Designing a nanobody against a BppU N-terminal domain-containing protein

The target, a BppU N-terminal domain-containing protein from Streptosporangiaceae: MAQLLKLRLIEGNDDTVELAITRNGAAVPLADADIELLLKTTEYQTDDDAVLLSRDGGEITVTDADAGLAEATLDGSLITADLTWWRCDVIDAGARHTALYGDLEVTNV

The starting nanobody, numbered sequentially: EVQLVESGGGLVQAGGFLRLSCELRGSSSFNRAMAWFRQAPGKEREFVAGMIASTLYAEFVKGRFTISRDNAKSTVYLQMSSLKPEDTAIYFCARRRTVLITEDESLYPYWGRGTQVTVSS

Here is the predicted structure of the unmutated complex.
């Protein structure tokens, strides 16, 4: 079951987003998984138009595979105040499962 | 269905300039890394320049080439100046599925057909 979680970022700031991936309260092992992080202007924006980071792409590093922990490195130029939605998927053995999703609040300070 | 359509290649004298264009079709935004690669006869394809919001240049083109974009036209440009005969190559536009600019061509799933640039002495 995917976890609903609000993510807060600051517009224009380089940032590292820490991802704790669990399923039914237990950590999801990440040793062989790809991880995708999507940032969207709305929930309805197509994935092809979203800001997309992945482990296989080099943007996401698994920091503790047994604990389900990863970090996504975000260039601040990609963090804009029109982003309102986010999703994190885990792809393992060809199967895609959404782990985290929710409102994205980007503040212009 | 992402498509990349290059244009603007041609024959130019050494010291001259060209602007290459790459139109992005099938997406409404530049939320993924875009890059130019080139391949000279008998050589492996090599990275030239890449862009998302920030830019990255190969050392052999710094100060001579500029990558830029026009979001309203869904187009990425490579402005080439001070051209040399060694810049003669087929120039390819490429796009990643993700945001990181990389020189590793194997990480680009989308490619245009290329446009020929020929720099004469």
């Amino acid at each position: 079951m995917a976890q609903l979680l609000k993510l807060r970022l600051i517009e224009g700031n380089d940032d590292t987003v820490e991802l704790a991936i669990t399923r039914n309260g237990a950590a999801v092992p990440l040793a062989d998984a790809d991880i995708e992080l999507l940032l969207k202007t709305t929930e309805y924006q197509t994935d092809d138009d979203a800001v997309l980071l992945s482990r296989d792409g080099g943007e996401i590093t698994v920091t503790d595979a047994d604990a389900g922990l990863a970090e996504a490195t975000l260039d601040g130029s990609l963090i804009t105040a029109d982003l309102t939605w986010w999703r994190c998927d885990v792809i393992d053995a060809g199967a895609r499962h959404t782990a985290l999703y929710g409102d994205l609040e980007v503040t212009n300070v | 269905e992402v498509q990349l359509v290059e244009s603007g290649g041609g024959l130019v004298q050494a010291g001259g300039f060209l602007r290459l264009s790459c139109e992005l079709r099938g997406s409404s935004s530049f939320n993924r890394a875009m890059a130019w690669f080139r391949q000279a006869p008998g050589k492996e394809r090599e990275f030239v320049a890449g862009m998302i919001a920030s830019t990255l240049y190969a050392e052999f083109v710094k100060g001579r080439f500029t990558i830029s974009r026009d979001n309203a036209k869904s187009t990425v440009y490579l402005q080439m100046s001070s051209l040399k005969p060694e810049d003669t190559a087929i120039y390819f536009c490429a796009r990643r599925r993700t945001v990181l600019i990389t020189e590793d061509e194997s990480l680009y799933p989308y490619w245009g057909r290329g446009t020929q640039v020929t720099v004469s002495s």

All structures and binding effects here are computed rather than measured, and may be mistaken.

1. The first mutant combines S27A and R32Q in CDR1 and is predicted to bind far worse than the reference, the best design so far, which here is the starting nanobody. In the reference, binder Ser27 hydrogen-bonds to target Asp49. Binder Arg32 hydrogen-bonds to the backbone of target Asp47, Asp48 and Ala50 and rests against Leu52. Alanine has no hydroxyl, and glutamine lacks arginine's reach and charge. The mutant has no reliable binding pose, and either mutation could be responsible.

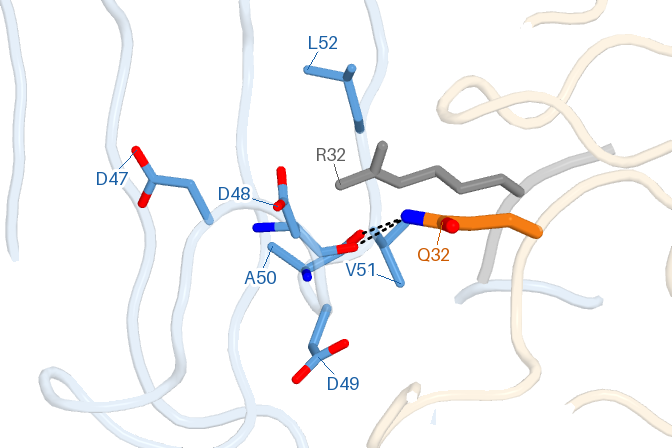
R32Q beside target residues Asp47 to Leu52, with the old side chain in gray, the new one in orange and the target in blue. In every panel, a dashed line is a polar contact in that particular model; some don't hold up in repeat predictions, and the text doesn't count them.

2. R96A, in CDR3, is expected to reduce affinity sharply. Binder Arg96 forms a salt bridge with target Glu59, and both touches Gly57 and hydrogen-bonds to its backbone. A methyl group can replace neither polar interaction, and no convincing complex emerges. This acidic target loop appears to need a long, positive partner.

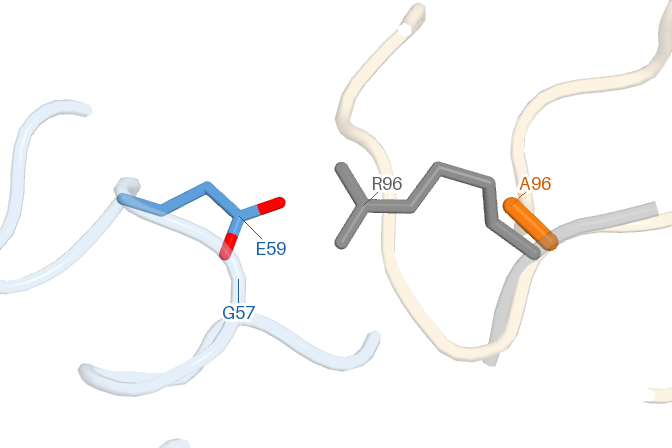
R96A with target Gly57 and Glu59.

3. With S28T in CDR1, predicted affinity is essentially unchanged. Binder Ser28 only grazes target Asp49, and threonine makes no consistent contact. A position at the rim seems to have little to gain or lose from an extra methyl group. The reference keeps serine.

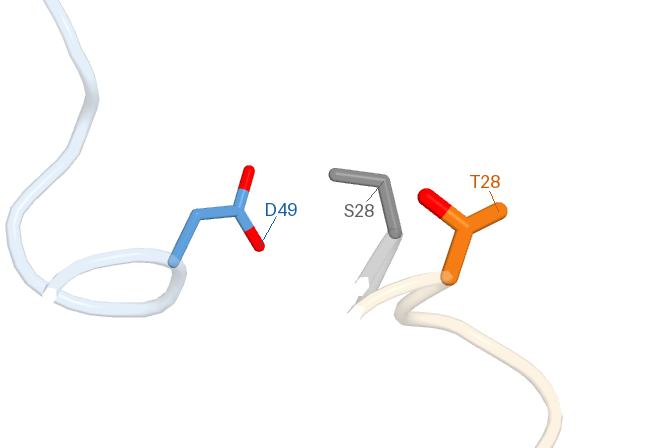
S28T near target Asp49.

4. Pairing S54P in CDR2 with R97M in CDR3 is predicted to impair binding severely. Binder Ser54 hydrogen-bonds to target Asp75, while binder Arg97 forms a salt bridge with target Glu36, despite lying near the target's own positive Arg96. Proline removes the hydroxyl and constrains the backbone. Methionine relieves the possible repulsion but gives up the salt bridge. The mutant's placement is uncertain, and the two effects cannot be separated.

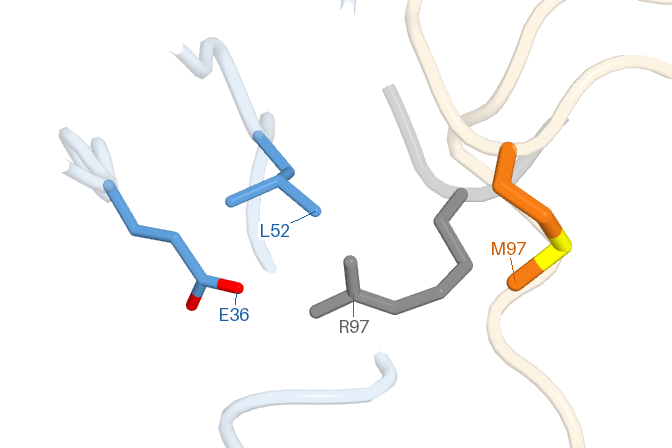
R97M with target Glu36 and Leu52.

5. When G26S in CDR1 accompanies L100D in CDR3, the modelled interface deteriorates greatly. Binder Gly26 has no regular contact with the target. Binder Leu100 lies against target Gly58 and Glu59, and its backbone hydrogen-bonds to Glu59. Aspartate would put one negative charge beside another, a plausible reason that no dependable pose is found, although replacing glycine could also disturb CDR1.

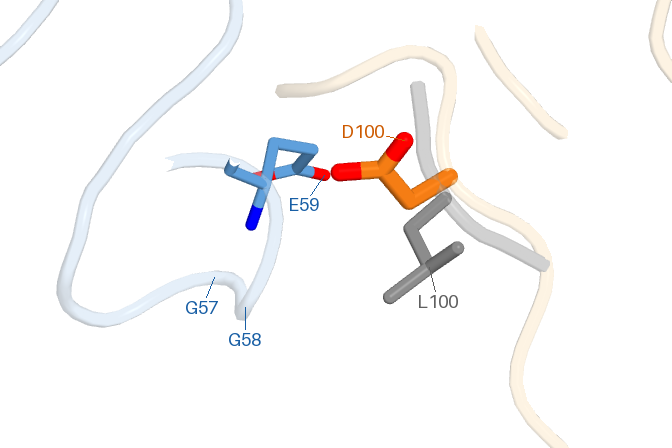
L100D overlaid on the reference pose, with target Gly57, Gly58 and Glu59.

6. The CDR3 mutant T98V is predicted to bind much worse. Binder Thr98 fits against target Leu52, Leu53 and Glu59 and hydrogen-bonds to Glu59. Valine has nearly the same shape, with a methyl in place of the hydroxyl, yet the model cannot dock it with confidence. This close comparison suggests that the hydrogen bond matters even beside two leucines.

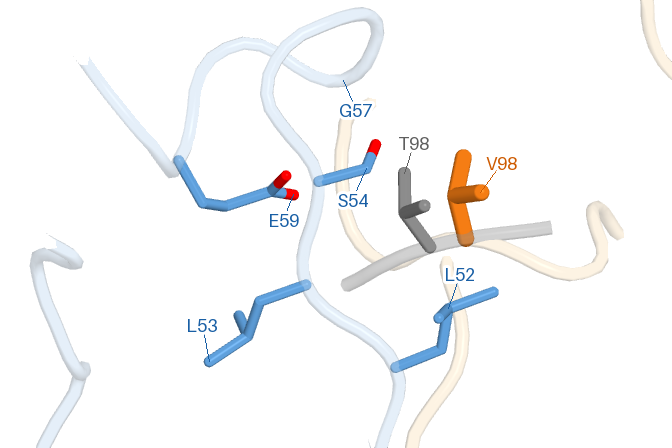
T98V with target Leu52, Leu53, Ser54, Gly57 and Glu59.

7. R32N, alone in CDR1, is expected to reduce affinity. Asparagine can donate hydrogen bonds, but it is probably too short to span the backbone of target Asp47, Asp48 and Ala50 as binder Arg32 does. It also brings no positive charge to this acidic stretch. As with the glutamine in mutant 1, no well-defined pose results, so Arg32 stays.

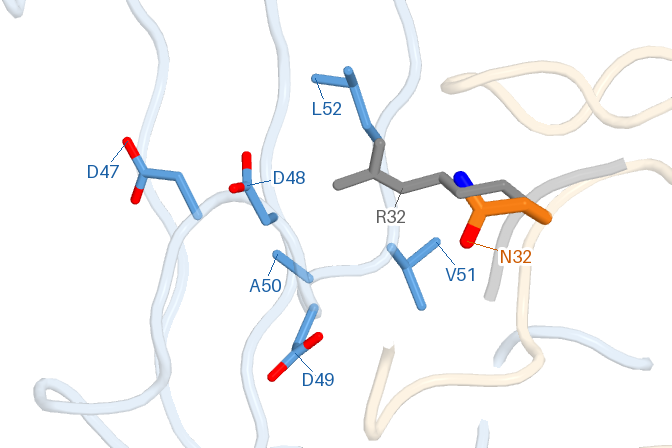
R32N beside target residues Asp47 to Leu52.

8. For S28T in CDR1 together with L100I in CDR3, predicted affinity is far lower. The light touch of binder Ser28 on target Asp49 already proved dispensable in mutant 3, so suspicion falls on L100I. Isoleucine branches right beside the backbone, which might disturb the fit against target Gly58 and Glu59 or the backbone hydrogen bond to Glu59. Without a trustworthy pose, that remains an inference.

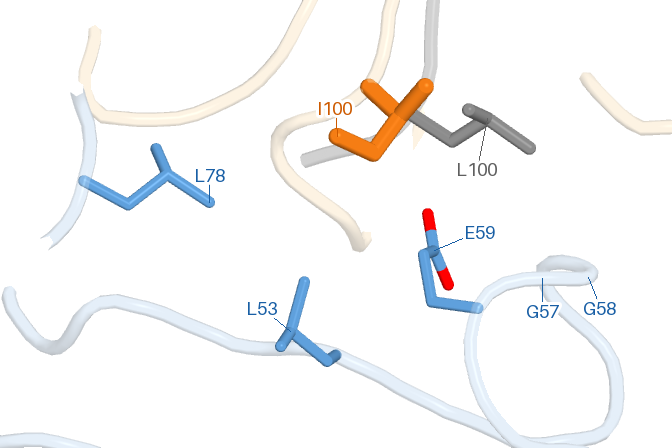
L100I with target Leu53, Gly57, Gly58, Glu59 and Leu78.

9. T98I, in CDR3, is predicted to impair binding heavily. Like valine, isoleucine cannot supply the hydrogen bond from binder Thr98 to target Glu59, and it adds bulk beside target Leu52 and Leu53. The mutant settles into no clear binding mode. Extra hydrophobic surface apparently does not make up for the hydroxyl.

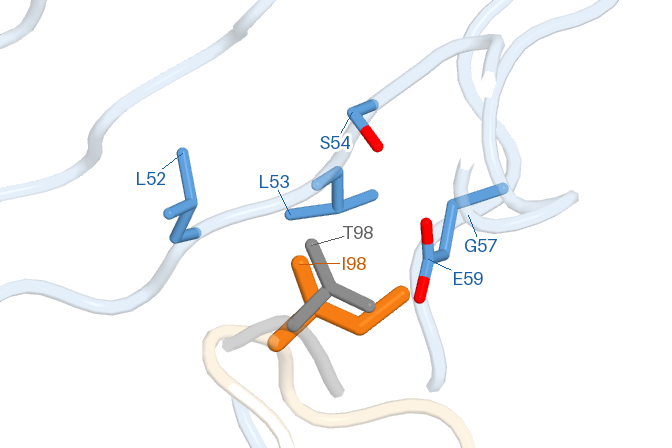
T98I overlaid on the reference pose, with target Leu52, Leu53, Ser54, Gly57 and Glu59.

10. With R96K and T98S, both in CDR3, the modelled interface improves. Binder Lys96 preserves arginine's salt bridge to target Glu59 and its contacts with Gly57. Binder Ser98 keeps the hydrogen bond to Glu59 and still touches target Leu52, but no longer packs against Leu53 or Glu59. Elsewhere, binder Ser27 loses its hydrogen bond to target Asp49. The charge and hydroxyl both survive, but these contacts do not explain the gain or show which mutation provides it. This mutant becomes the reference.

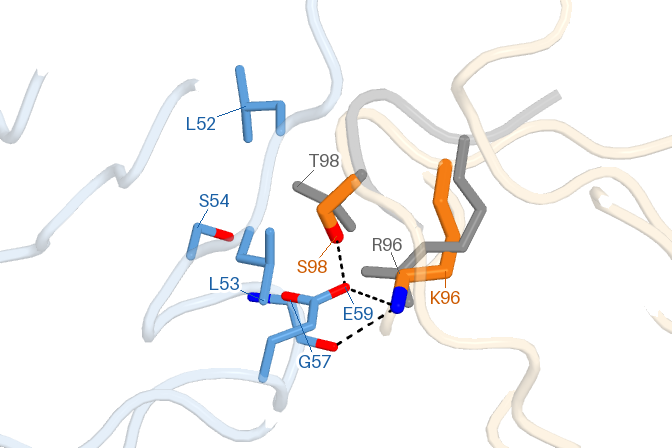
R96K and T98S with target Leu52, Leu53, Ser54, Gly57 and Glu59.

11. L100S, in CDR3, is predicted to bind about as well as the new reference. Binder Ser100 gives up leucine's contact with target Gly58 but retains the packing and backbone hydrogen bond with Glu59. It also adds hydrogen bonds to Glu59 and the backbone of Gly57. Polar contacts seem to offset the lost packing, so a large hydrophobic residue is not required here. The reference is unchanged.

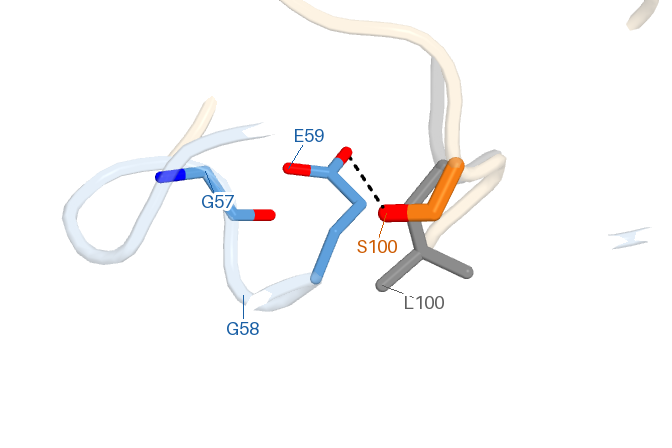
L100S with target Gly57, Gly58 and Glu59.

12. Combining S29D in CDR1 with S98K in CDR3 is expected to reduce affinity greatly. Binder Ser29 sits against target Asp49, where another aspartate risks repulsion. Lysine at binder position 98 might seem to suit target Glu59, but it is much longer than the serine that fits between that residue and Leu52. No credible pose is available to distinguish these explanations.

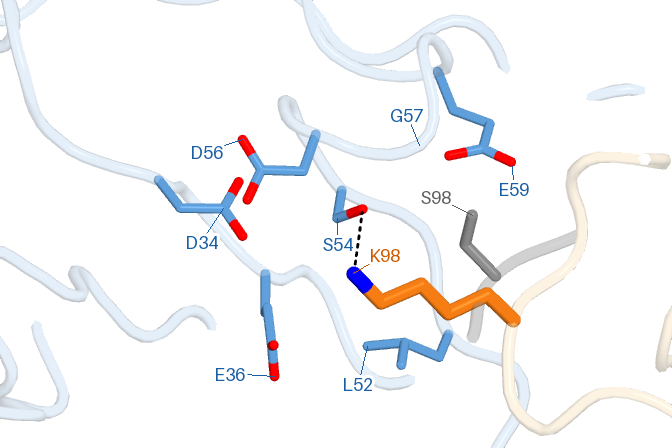
S98K with nearby target residues, including Glu36, Leu52, Asp56 and Glu59.

13. The mutant carrying K96R and S98G in CDR3 is predicted to bind far worse. Arginine at binder position 96 made the same contacts with target Gly57 and Glu59 as lysine does, so glycine is the likelier cause. It removes the hydroxyl that bonds to Glu59 and the side chain that touches target Leu52, and may loosen the loop. The docking is unreliable, suggesting that small size alone is insufficient at position 98.

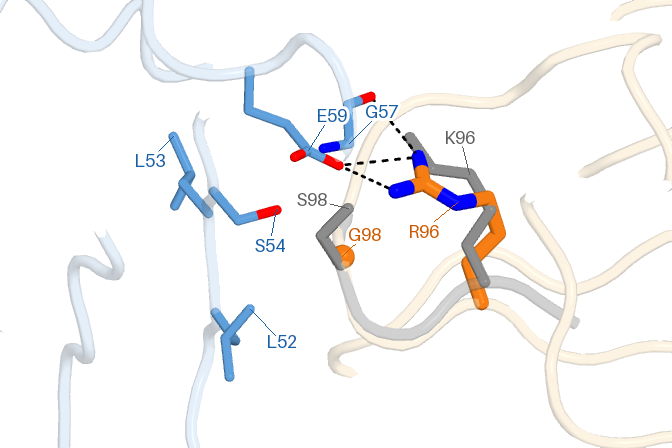
K96R and S98G with target Leu52, Leu53, Ser54, Gly57 and Glu59.

14. With S98M in CDR3, predicted affinity is much lower. Methionine is flexible and could in principle pack against target Leu52, but it cannot reproduce the hydrogen bond from binder Ser98 to target Glu59. Again the model finds no secure placement. Of the residues tried here, only serine and threonine, both small and bearing a hydroxyl, support a well-defined complex.

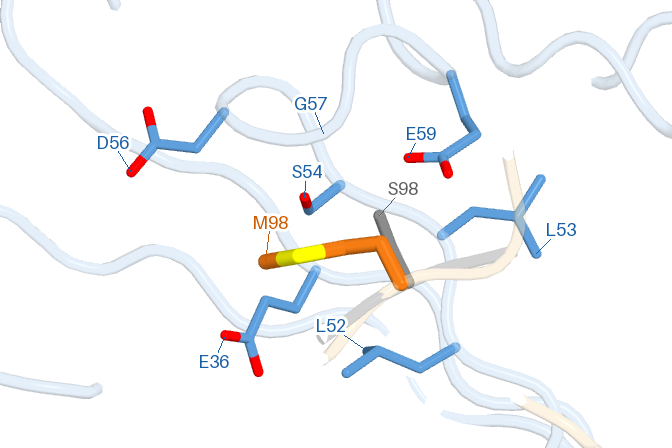
S98M with nearby target residues, including Glu36, Leu52, Leu53 and Glu59.

15. Together, I52S in CDR2 and L100S in CDR3 are predicted to improve binding. Binder Ile52 touches target Leu78, whereas Ser52 makes no lasting contact. Binder Ser100 lies against target Glu59 and hydrogen-bonds to it through both backbone and side chain. Binder Val99 gains packing on target Val51, while binder Ser28 loses a hydrogen bond it makes to target Asp49 in the current reference. Since L100S alone made no difference, the gain points to I52S or to the combination, perhaps because less bulk lets CDR3 settle closer. Both mutations enter the reference.

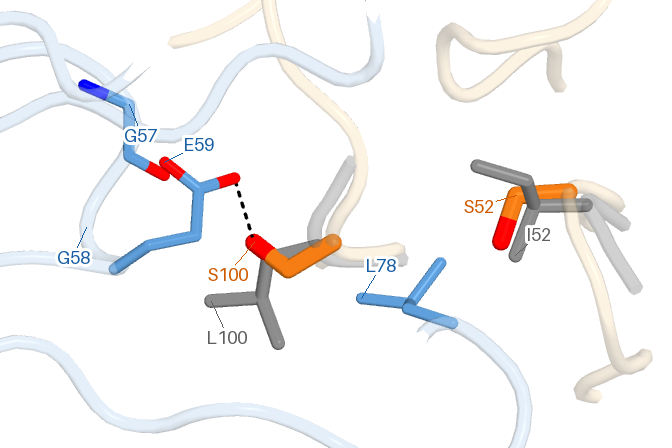
I52S and L100S with target Gly57, Gly58, Glu59 and Leu78.

16. A53T, in CDR2, is expected to enhance affinity. Binder Ala53 simply rests against target Ser77. Threonine hydrogen-bonds to Ser77 and also packs against target Leu78. Its hydroxyl and methyl plausibly suit this helical patch, where a polar residue adjoins a hydrophobic one. The mutation is carried forward.

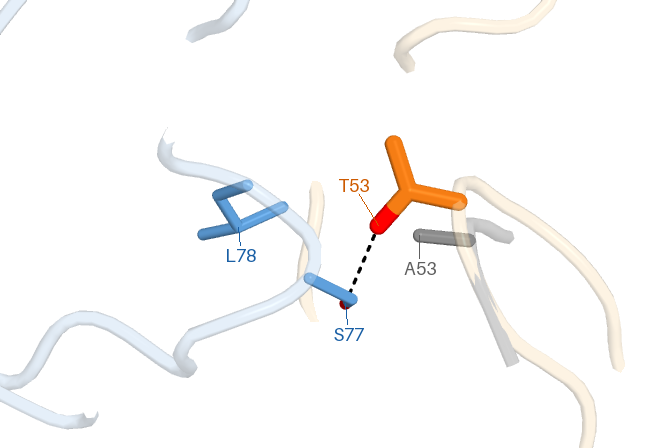
A53T with target Ser77 and Leu78.

The best design overall is mutant 16, which carries I52S, A53T, R96K, T98S and L100S. It has a confidently modelled interface and is predicted to bind far better than the starting nanobody.

Its sequence is: EVQLVESGGGLVQAGGFLRLSCELRGSSSFNRAMAWFRQAPGKEREFVAGMSTSTLYAEFVKGRFTISRDNAKSTVYLQMSSLKPEDTAIYFCARKRSVSITEDESLYPYWGRGTQVTVSS

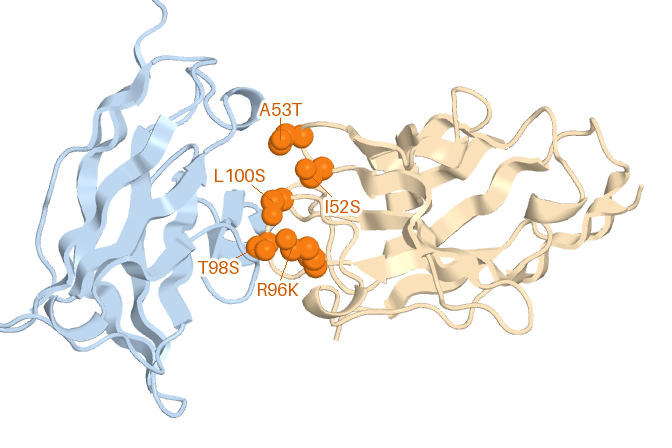
The whole final complex, with the target in pale blue, the binder in pale orange and the side chains that differ from the start as orange spheres.

The predictions favor a binder whose CDR3 surrounds target Glu59 with complementary groups: a positive side chain at position 96, a small hydroxyl-bearing one at 98, and backbone hydrogen bonds from 99 and 100. Lysine at 96 and serine at 98 are the preferred pair, and position 100 accepts serine or leucine. Binder Val99, never varied, provides hydrophobic packing against target Val51, Leu52, Leu53 and Leu78 and pairs backbone to backbone with Leu52. Binder Arg97 supplies a salt bridge to target Glu36.

In CDR1, the predictions favor the long, charged Arg32 against the backbone of target Asp47 and Ala50, with binder Ser27, Ser29 and Asn31 hydrogen-bonding along target Asp48 and Asp49. In CDR2, they favor threonine at 53 against target Ser77 and Leu78, and serine at 52, at least alongside binder Ser100.

The mutations to avoid are those that remove the charge at binder position 96, shorten Arg32 to a neutral amide, or take the hydroxyl from 98. Isoleucine at 100 and aspartate at 29 or 100, beside the target's own acids, also look unfavorable, though these were tried only alongside other mutations.